# Refining a minibinder against a snail C-type lectin

The starting design was a 92-residue minibinder that laid two helices against its target, C-type lectin BfL-2-like isoform X1 from Physella acuta.

Target sequence: METVACWKKFMVTEDKNSTQHHQTVSATCISPTAVKFGNRCFQVFDTPLSWDKADETCSAFTKRRELAKFSTWDELYFLNILQRLHGYKEMWLGANDPTHDGKWVWQDGTIANLSSLWSPNEPNNADGDEYCLEIFSDGKLNDESCNRLRPFVCMELTG

Starting design: DYKTIIEKIKKLVKKLLKEAKEEEEEEEEEEEEENDNEGWEPPPAPKLRRILIKLVEFIKEEAKKINDKEDAKLVLKEGLEAIAEFIEEAKK

Backbone model:
């Protein structure tokens, strides 16, 4: 009665492009290891990657998956909890500053309003190349070099 | 046994949620006026965050008692789901 049973059910529907009444529309996450929170599913990836590679990894599975975004304080807290349970000091989130002008955007194109969430004295762009968003284990945000290797969180929208 | 641990986690979540609601009614407002930023409304962060940290530590400690890796993963997943439910209830 293991995770194998869940896999078989998923693989059968994946095997055919048609499904019957069986439907498991219980709003479960597409990824079996993702955790549902609200109308989103979050999945931590332990493999440290650069921000761009993490983004590619998230979107490679499905177009509705991307590096994690938060829109509410409860989503931010949940991401911090995921981080603490996995024991990571830093994790990539899905915002960057693509024009290097202090305007942060999520991967879906929306503006990331981060002004009150930064770690003390951040963003300070200390190395002059910190344009990707990470979260610290204390729940505060930091700008960091996009080439650093970090574990990361992907998000799928279930709705 | 991981099932017993999962039940302990769920009971703790319910207990902490009840306590958080009772404290919200009484006091614990000594530092709330200093928040001046309103661009993004901060939650009642100190109390909720303290409770969440305790919950995380409890789950990590209980998961250490489990030798089977798959069972430990189940505890972590169920613990995360219970925390998600707690947060959903706390914001009501």
């Amino acid at each position: 009665m293991e995770t194998v049973a869940c896999w078989k059910k998923f693989m059968v529907t994946e095997d055919k492009n048609s499904t019957q009444h069986h439907q498991t529309v219980s709003a479960t996450c597409i990824s079996p290891t993702a955790v549902k929170f609200g109308n989103r599913c979050f999945q931590v990836f332990d493999t440290p990657l650069s921000w761009d590679k993490a983004d590619e990894t998230c979107s490679a599975f499905t177009k509705r998956r991307e590096l994690a975004k938060f829109s509410t304080w409860d989503e931010l807290y949940f991401l911090n909890i995921l981080q603490r349970l996995h024991g990571y000091k830093e994790m990539w989130l899905g915002a960057n500053d693509p024009t290097h002008d202090g305007k942060w955007v999520w991967q879906d194109g929306t503006i990331a309003n981060l002004s009150s969430l930064w770690s003390p004295n951040e963003p300070n762009n200390a190395d002059g190349d910190e344009y990707c968003l990470e979260i610290f284990s204390d729940g505060k945000l930091n700008d960091e070099s996009c080439n650093r290797l970090r574990p990361f969180v992907c998000m799928e929208l279930t709705g | 046994d991981y099932k017993t641990i999962i039940e302990k986690i769920k009971k703790l979540v319910k207990k902490l949620l009840k306590e958080a609601k009772e404290e919200e009614e009484e006091e614990e407002e000594e530092e709330e006026e200093e928040n001046d930023n309103e661009g993004w409304e901060p939650p009642p962060a100190p109390k909720l965050r303290r409770i969440l940290i305790k919950l995380v530590e409890f789950i990590k400690e209980e998961a250490k008692k489990i030798n089977d890796k798959e069972d430990a993963k189940l505890v972590l997943k169920e613990g995360l789901e219970a925390i998600a439910e707690f947060i959903e209830e706390a914001k009501k």

Every structure and binding outcome described here was computed, and none was measured.

The binder's second helix followed a largely hydrophobic target helix, setting Leu48, Leu52, Val56 and Ile59 along the target's Trp73, Tyr77, Ile81 and Leu85. From the binder's third helix, Leu80, Ala84 and Ile87 covered a neighboring patch around the target's Val35, Phe37 and Phe78. Binder Lys91 formed a salt bridge with target Asp74.

Each mutant was made from, and compared with, the best design so far. All replacements were in the binder.

## Glu38Thr

Binding-wise, the Glu38Thr mutant was predicted to be essentially unchanged. Glu38 lay in a binder loop without lasting target contact, so there may have been little to lose, although the mutant could not be placed reliably on the target. The starting design was retained.

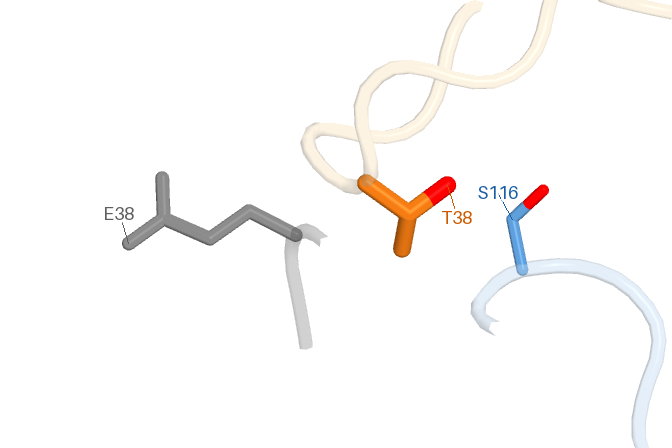
Glu38Thr near target Ser116, with the old side chain gray, the new one orange and the target residue blue. Here and below, any dashes link polar atoms that lie close in one sampled model; the text follows the consensus of the predictions, so the two can differ.

## Pro43Lys and Ile87Met

With Pro43Lys and Ile87Met installed, the design was predicted to be a far superior binder. Pro43, in the loop, had made no steady contact, whereas lysine lay against target Trp73. In the third helix, Ile87 had touched the target's Phe37, Asp74 and Phe78, and methionine kept both phenylalanines. The binder shifted, bringing its Glu81 onto target Val35, while its Arg49 lost hydrogen bonds to target Asn80 and Asp138 and moved away from the like charge of target Arg84.

Lysine's long chain and methionine's flexible thioether both suit aromatic rings, so either could have helped. Both were carried forward in the new best design so far.

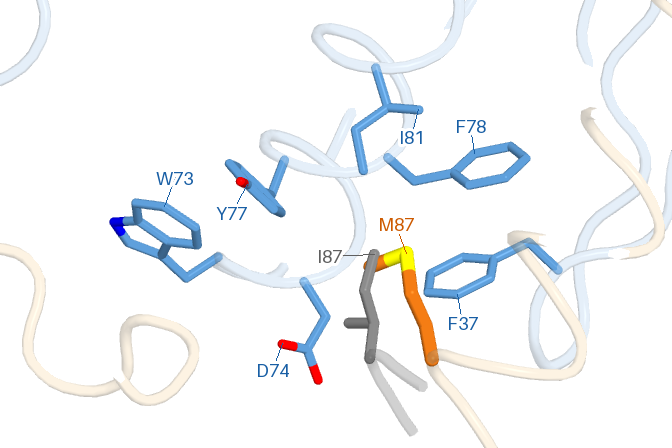
Ile87Met among target residues including Phe37, Asp74 and Phe78.

## Val56Ile and Leu76Tyr

Taken together, Val56Ile and Leu76Tyr appeared to strongly disfavor binding in the prediction. Val56, in the second helix, had nestled among the target's Ile81, Arg84 and Leu85, and Leu76, in the third, had touched target His86. Both replacements added bulk, so crowding was plausible, but the mutant had no dependable pose to confirm it. The pair was dropped.

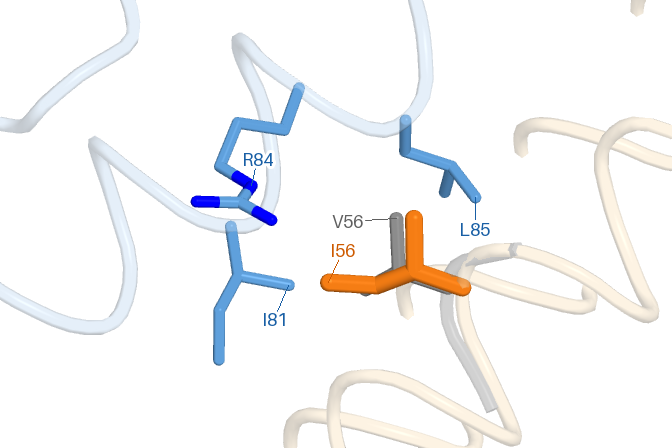
Val56Ile laid onto the earlier design's pose, beside target Ile81, Arg84 and Leu85.

## Leu76Asn and Lys77Trp

The computed outcome of Leu76Asn with Lys77Trp was a large loss of binding. These third-helix neighbors had rested against target His86 and Thr33, respectively, and the mutant's placement was uncertain. Asparagine offers less hydrophobic surface and less helix stability than leucine, while tryptophan needs more room than lysine. Either might have been responsible, and neither was kept.

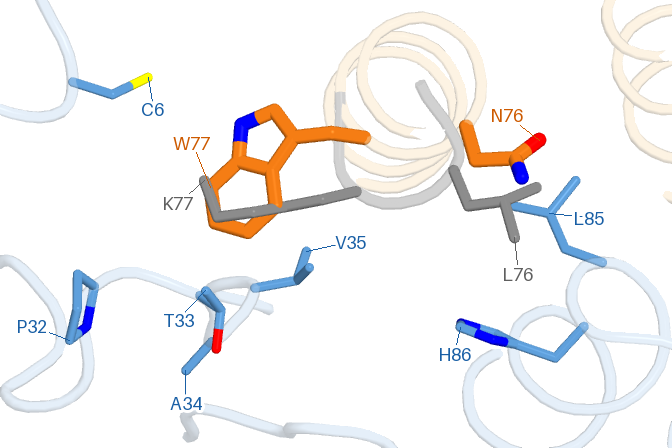
Leu76Asn and Lys77Trp with target residues including Thr33, Leu85 and His86.

## Leu76Tyr and Glu81Gln

The modeled complex suggested that Leu76Tyr with Glu81Gln loosened binding. Tyrosine touched target Leu85 where leucine had touched His86. Glutamine preserved the third helix's contact with target Val35 and added a hydrogen bond to the backbone of target Lys36, a reminder that an extra hydrogen bond does not guarantee a gain. The pair was set aside.

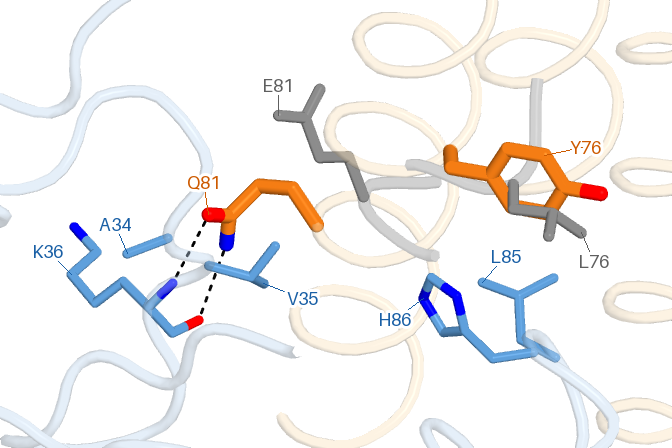
Leu76Tyr and Glu81Gln with target residues including Val35, Lys36, Leu85 and His86.

## Gly39Asn and Lys60Leu

With Gly39Asn and Lys60Leu included, the binder was expected to fall far short of the best design so far. Loop position 39 had no steady contact before or after. In the second helix, Lys60 had touched target Leu85 and hydrogen-bonded to the backbone of target Arg84, and leucine could keep only the packing.

The pose moved, separating binder Leu52, Met87 and Glu88 from target Tyr77, Phe78 and Phe37, respectively, while Met87 met target Asp74. Losing either lysine's amine or glycine's flexibility could have caused this, and both replacements were discarded.

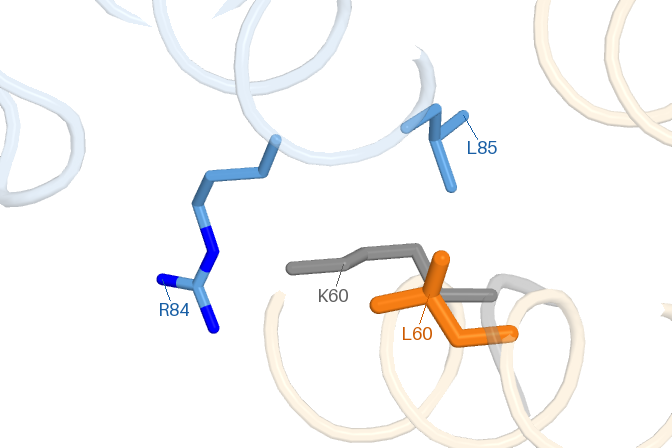
Lys60Leu beside target Arg84 and Leu85, with the old binder laid onto the new pose.

## Val56Ser

In predicted binding, the Val56Ser mutant was improved. Valine had touched the target's Ile81, Arg84 and Leu85, whereas serine touched only Leu85. The binder resettled: its Trp40 gained a hydrogen bond to the backbone of target Ser71, its Glu41 met target Thr72, and its Ile53 met target Arg84. Binder Leu52 and Ala84 let go of target Tyr77 and Phe78.

A smaller side chain may have allowed a better overall seating, which would also fit the poor showing of the earlier pair containing the larger isoleucine. Val56Ser was carried forward in the new best design so far.

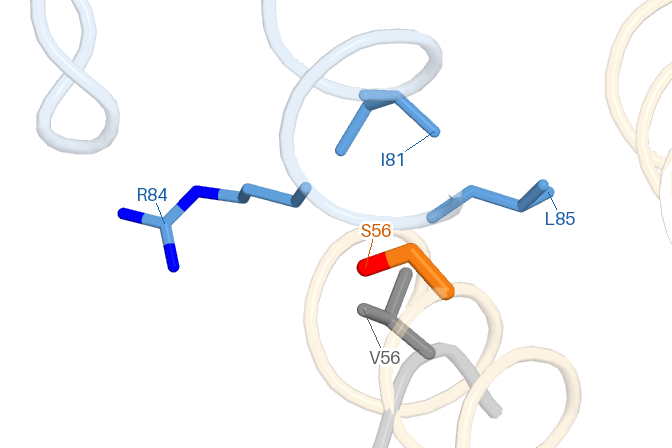
Val56Ser beside target Ile81, Arg84 and Leu85.

## Ala84Met

Taken on its own, Ala84Met appeared to sharply disfavor binding in the model. Alanine had sat against target Phe37, and methionine reached Phe78 as well. However, the binder shifted, its Met87 lost target Phe78, and its Glu88 lost both target Phe37 and a hydrogen bond to the Gly38 backbone. New hydrogen bonds from binder Lys60 and Lys77 to the target backbone did not compensate. The longer side chain probably displaced its third-helix neighbors, and alanine stayed.

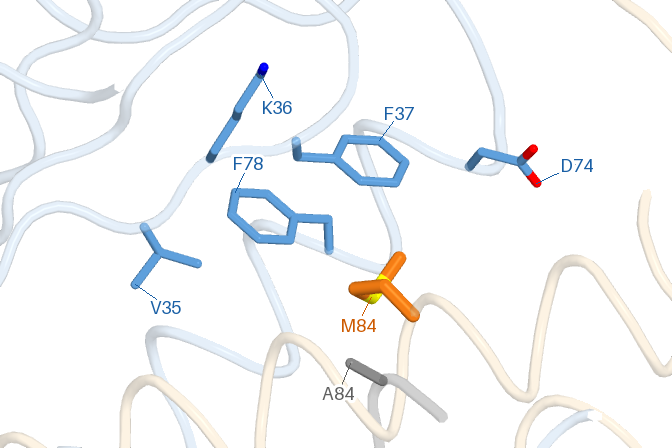
Ala84Met with target residues including Phe37 and Phe78.

## Ile59Glu

The predicted outcome of Ile59Glu was a severe loss of binding. Ile59, in the second helix, had leaned on target Leu85, and no trustworthy pose emerged for glutamate. Putting a charge against leucine would cost hydration without supplying a partner, which was a likely explanation. Isoleucine was retained.

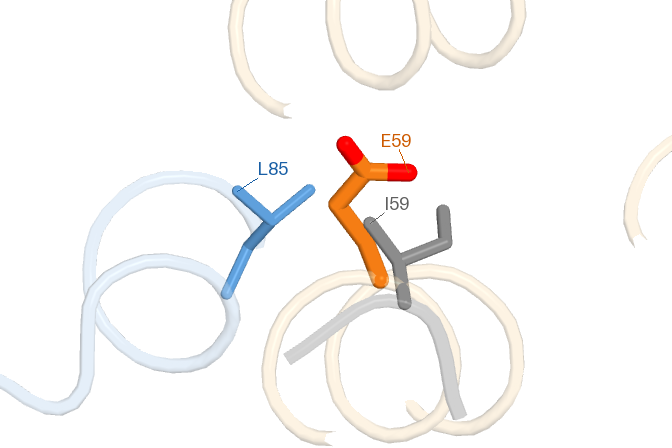
Ile59Glu laid onto the earlier design's pose, beside target Leu85.

## Lys77His and Leu80Ala

The modeled complex suggested that Lys77His with Leu80Ala left binding about the same. Histidine kept lysine's contact with target Thr33 and added hydrogen bonds to the backbone of Thr33 and Ala34. Leu80 had spanned the target's Val35, Phe78, Leu82 and Leu85, while alanine reached only Val35, although binder Ala84 regained target Phe78. Gains and losses may have canceled, and the pair was not adopted.

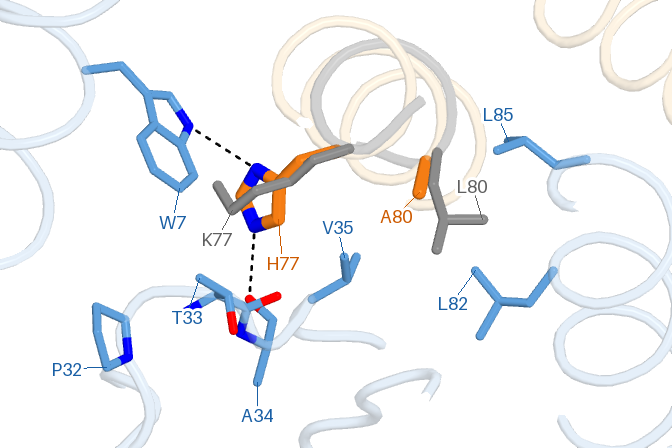
Lys77His and Leu80Ala with target residues including Thr33, Ala34, Val35 and Leu82.

## Asn37Thr

With Asn37Thr included, the binder was expected to track the best design so far closely. Asn37, in the loop, had hydrogen-bonded to the backbone of target Asn113, and threonine found no lasting partner. That bond was probably worth little, as is common where water competes for the same groups. Asparagine stayed.

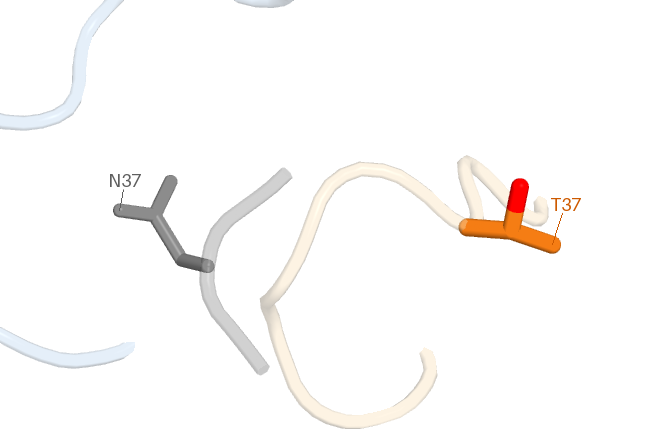
Asn37Thr with the old binder laid onto the new pose and no target residue close enough to draw.

## Trp40Leu and Leu76Lys

Binding-wise, the mutant carrying Trp40Leu and Leu76Lys was predicted to be impaired. From the loop, Trp40 had covered the target's Phe70, Ser71, Thr72 and Trp73 and bonded to the Ser71 backbone. Leucine held none of these contacts, the pose changed, and binder Glu41 left target Thr72. At position 76, lysine kept target Leu85 and added His86.

Losing the broad indole ring looked costly, but its effect could not be separated from that of the new charge. Neither replacement was kept.

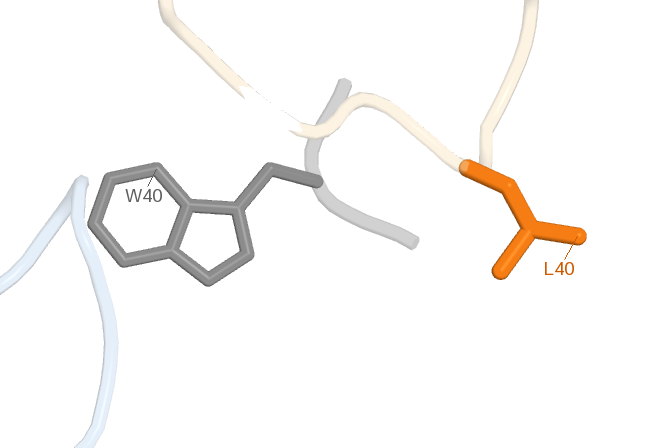
Trp40Leu with the old binder laid onto the new pose and no target residue near enough to show.

## Leu74Phe and Glu85Asp

With Leu74Phe and Glu85Asp installed, the design was computed to be a roughly equivalent binder. Neither third-helix position engaged the target steadily before or after, which probably explained the tolerance. The best design so far stood.

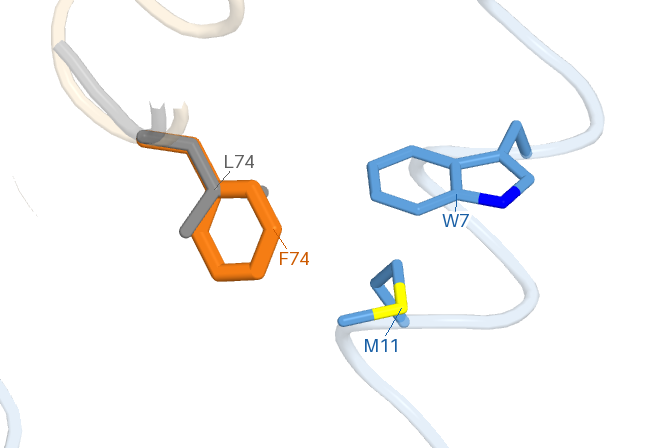
Leu74Phe with target Trp7 and Met11, the old binder laid onto the new pose.

## Leu76Lys

Taken on its own, Leu76Lys appeared to disfavor binding in the prediction. Both side chains lay against target Leu85, so the contacts alone did not explain the loss. Leucine's compact, nonpolar shape may have suited that spot better, consistent with the setbacks in pairs containing tyrosine or asparagine there. The result also meant that the earlier loss with Trp40Leu could not be assigned to the missing tryptophan. Leu76 stayed.

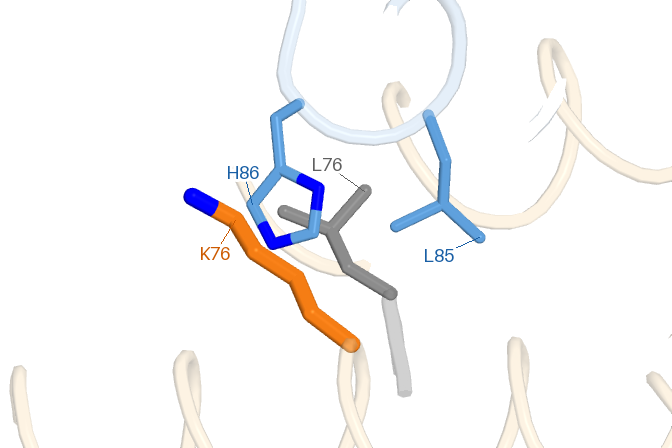
Leu76Lys beside target Leu85 and His86.

## Glu33Asp

The computed outcome of Glu33Asp was no real change in binding. The replacement shortened a loop side chain while preserving its charge, and neither version held on to the target. It was not carried forward.

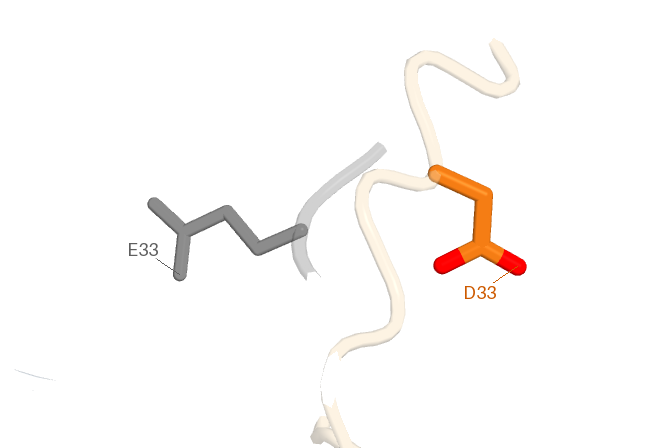
Glu33Asp with the old binder laid onto the new pose and no target residue within drawing range.

## Glu81Thr and Met87Arg

The modeled complex suggested that Glu81Thr with Met87Arg greatly loosened binding. Threonine only grazed target Val35, where glutamate had packed. Met87 had touched the target's Phe37, Asp74 and Phe78; arginine kept Phe37 and formed a salt bridge with Asp74 but gave up Phe78. As the binder shifted, its Leu76 left target Leu85 and its Glu88 left target Phe37 and Gly38, though its Lys60 bonded to the backbone of target Arg84.

The salt bridge apparently could not repay the lost packing, though neither replacement was tested alone. Both were dropped.

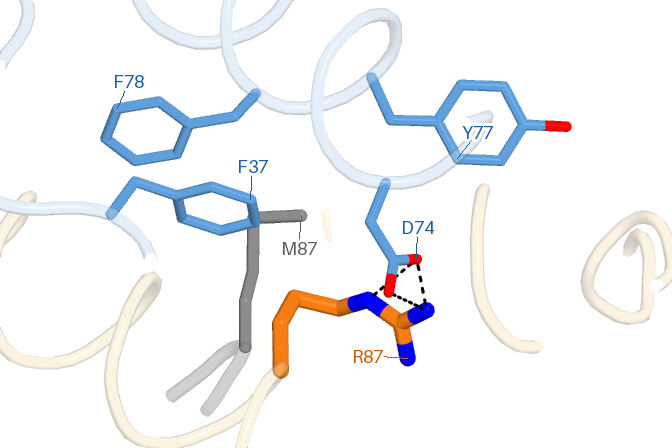
Met87Arg among target Phe37, Asp74, Tyr77 and Phe78.

## Glu57Phe

With Glu57Phe included, the binder was expected to perform much like the best design so far. Glu57, in the second helix, had only brushed target Arg84, and phenylalanine made no steady contact. The added hydrophobic surface seemed to have nothing to cover, and glutamate was retained.

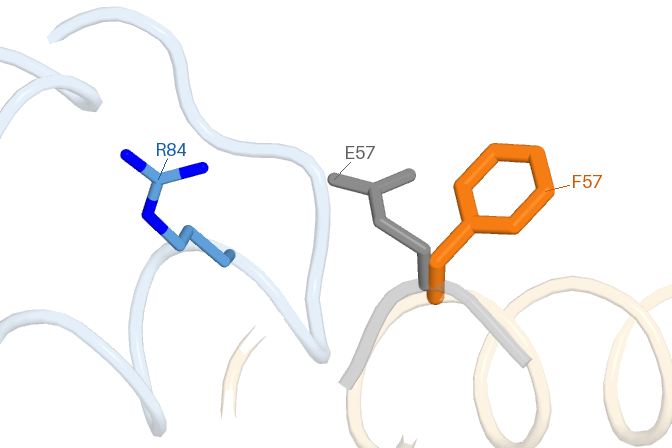
Glu57Phe near target Arg84.

## The overall best design

The overall best design carried Pro43Lys, Val56Ser and Ile87Met. It was predicted to bind far better than the starting design, with a confidently modeled interface.

Final design: DYKTIIEKIKKLVKKLLKEAKEEEEEEEEEEEEENDNEGWEPKPAPKLRRILIKLSEFIKEEAKKINDKEDAKLVLKEGLEAIAEFMEEAKK

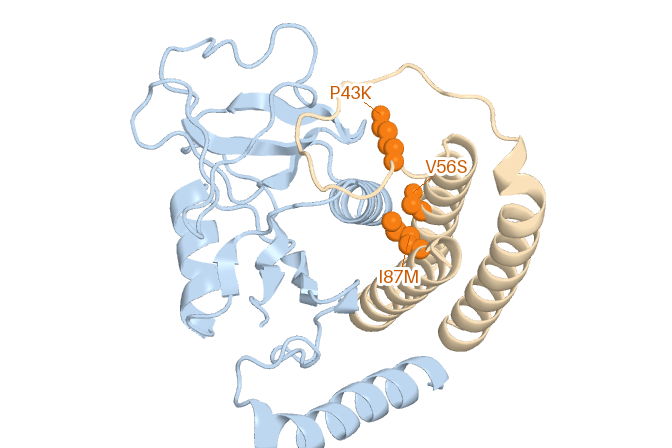
The whole final complex, with the target pale blue, the binder pale orange and the side chains that differ from the start as orange spheres.

## What this target wants from a binder

The predictions favored nonpolar side chains of moderate size over the target's hydrophobic face. Binder Leu52 and Ile83 covered target Ile81, while binder Ile59, Leu76 and Leu80 gathered around target Leu85, although alanine was tolerated at 80 alongside histidine at 77. The target's Phe37 and Phe78 were best served by a small alanine at binder position 84 beside a flexible methionine at 87. A small side chain, serine, was also favored at binder position 56.

Around this core, the favored design laid its loop residues Trp40, Lys43 and Pro44 against target Trp73, kept Lys60 beside target Leu85, and paired Glu88 with the target's Gly38 backbone and Lys91 with target Asp74. The separate contributions of Lys43 and Met87 remained unresolved.

The predictions argued most directly against glutamate at binder position 59, lysine at 76 and extra bulk at 84. Evidence against a larger residue at 56, leucine at 60 or arginine at 87 came only from pairs. Replacements away from the interface changed little, and a new contact tended not to pay when it came with lost packing on the target's Phe37 and Phe78.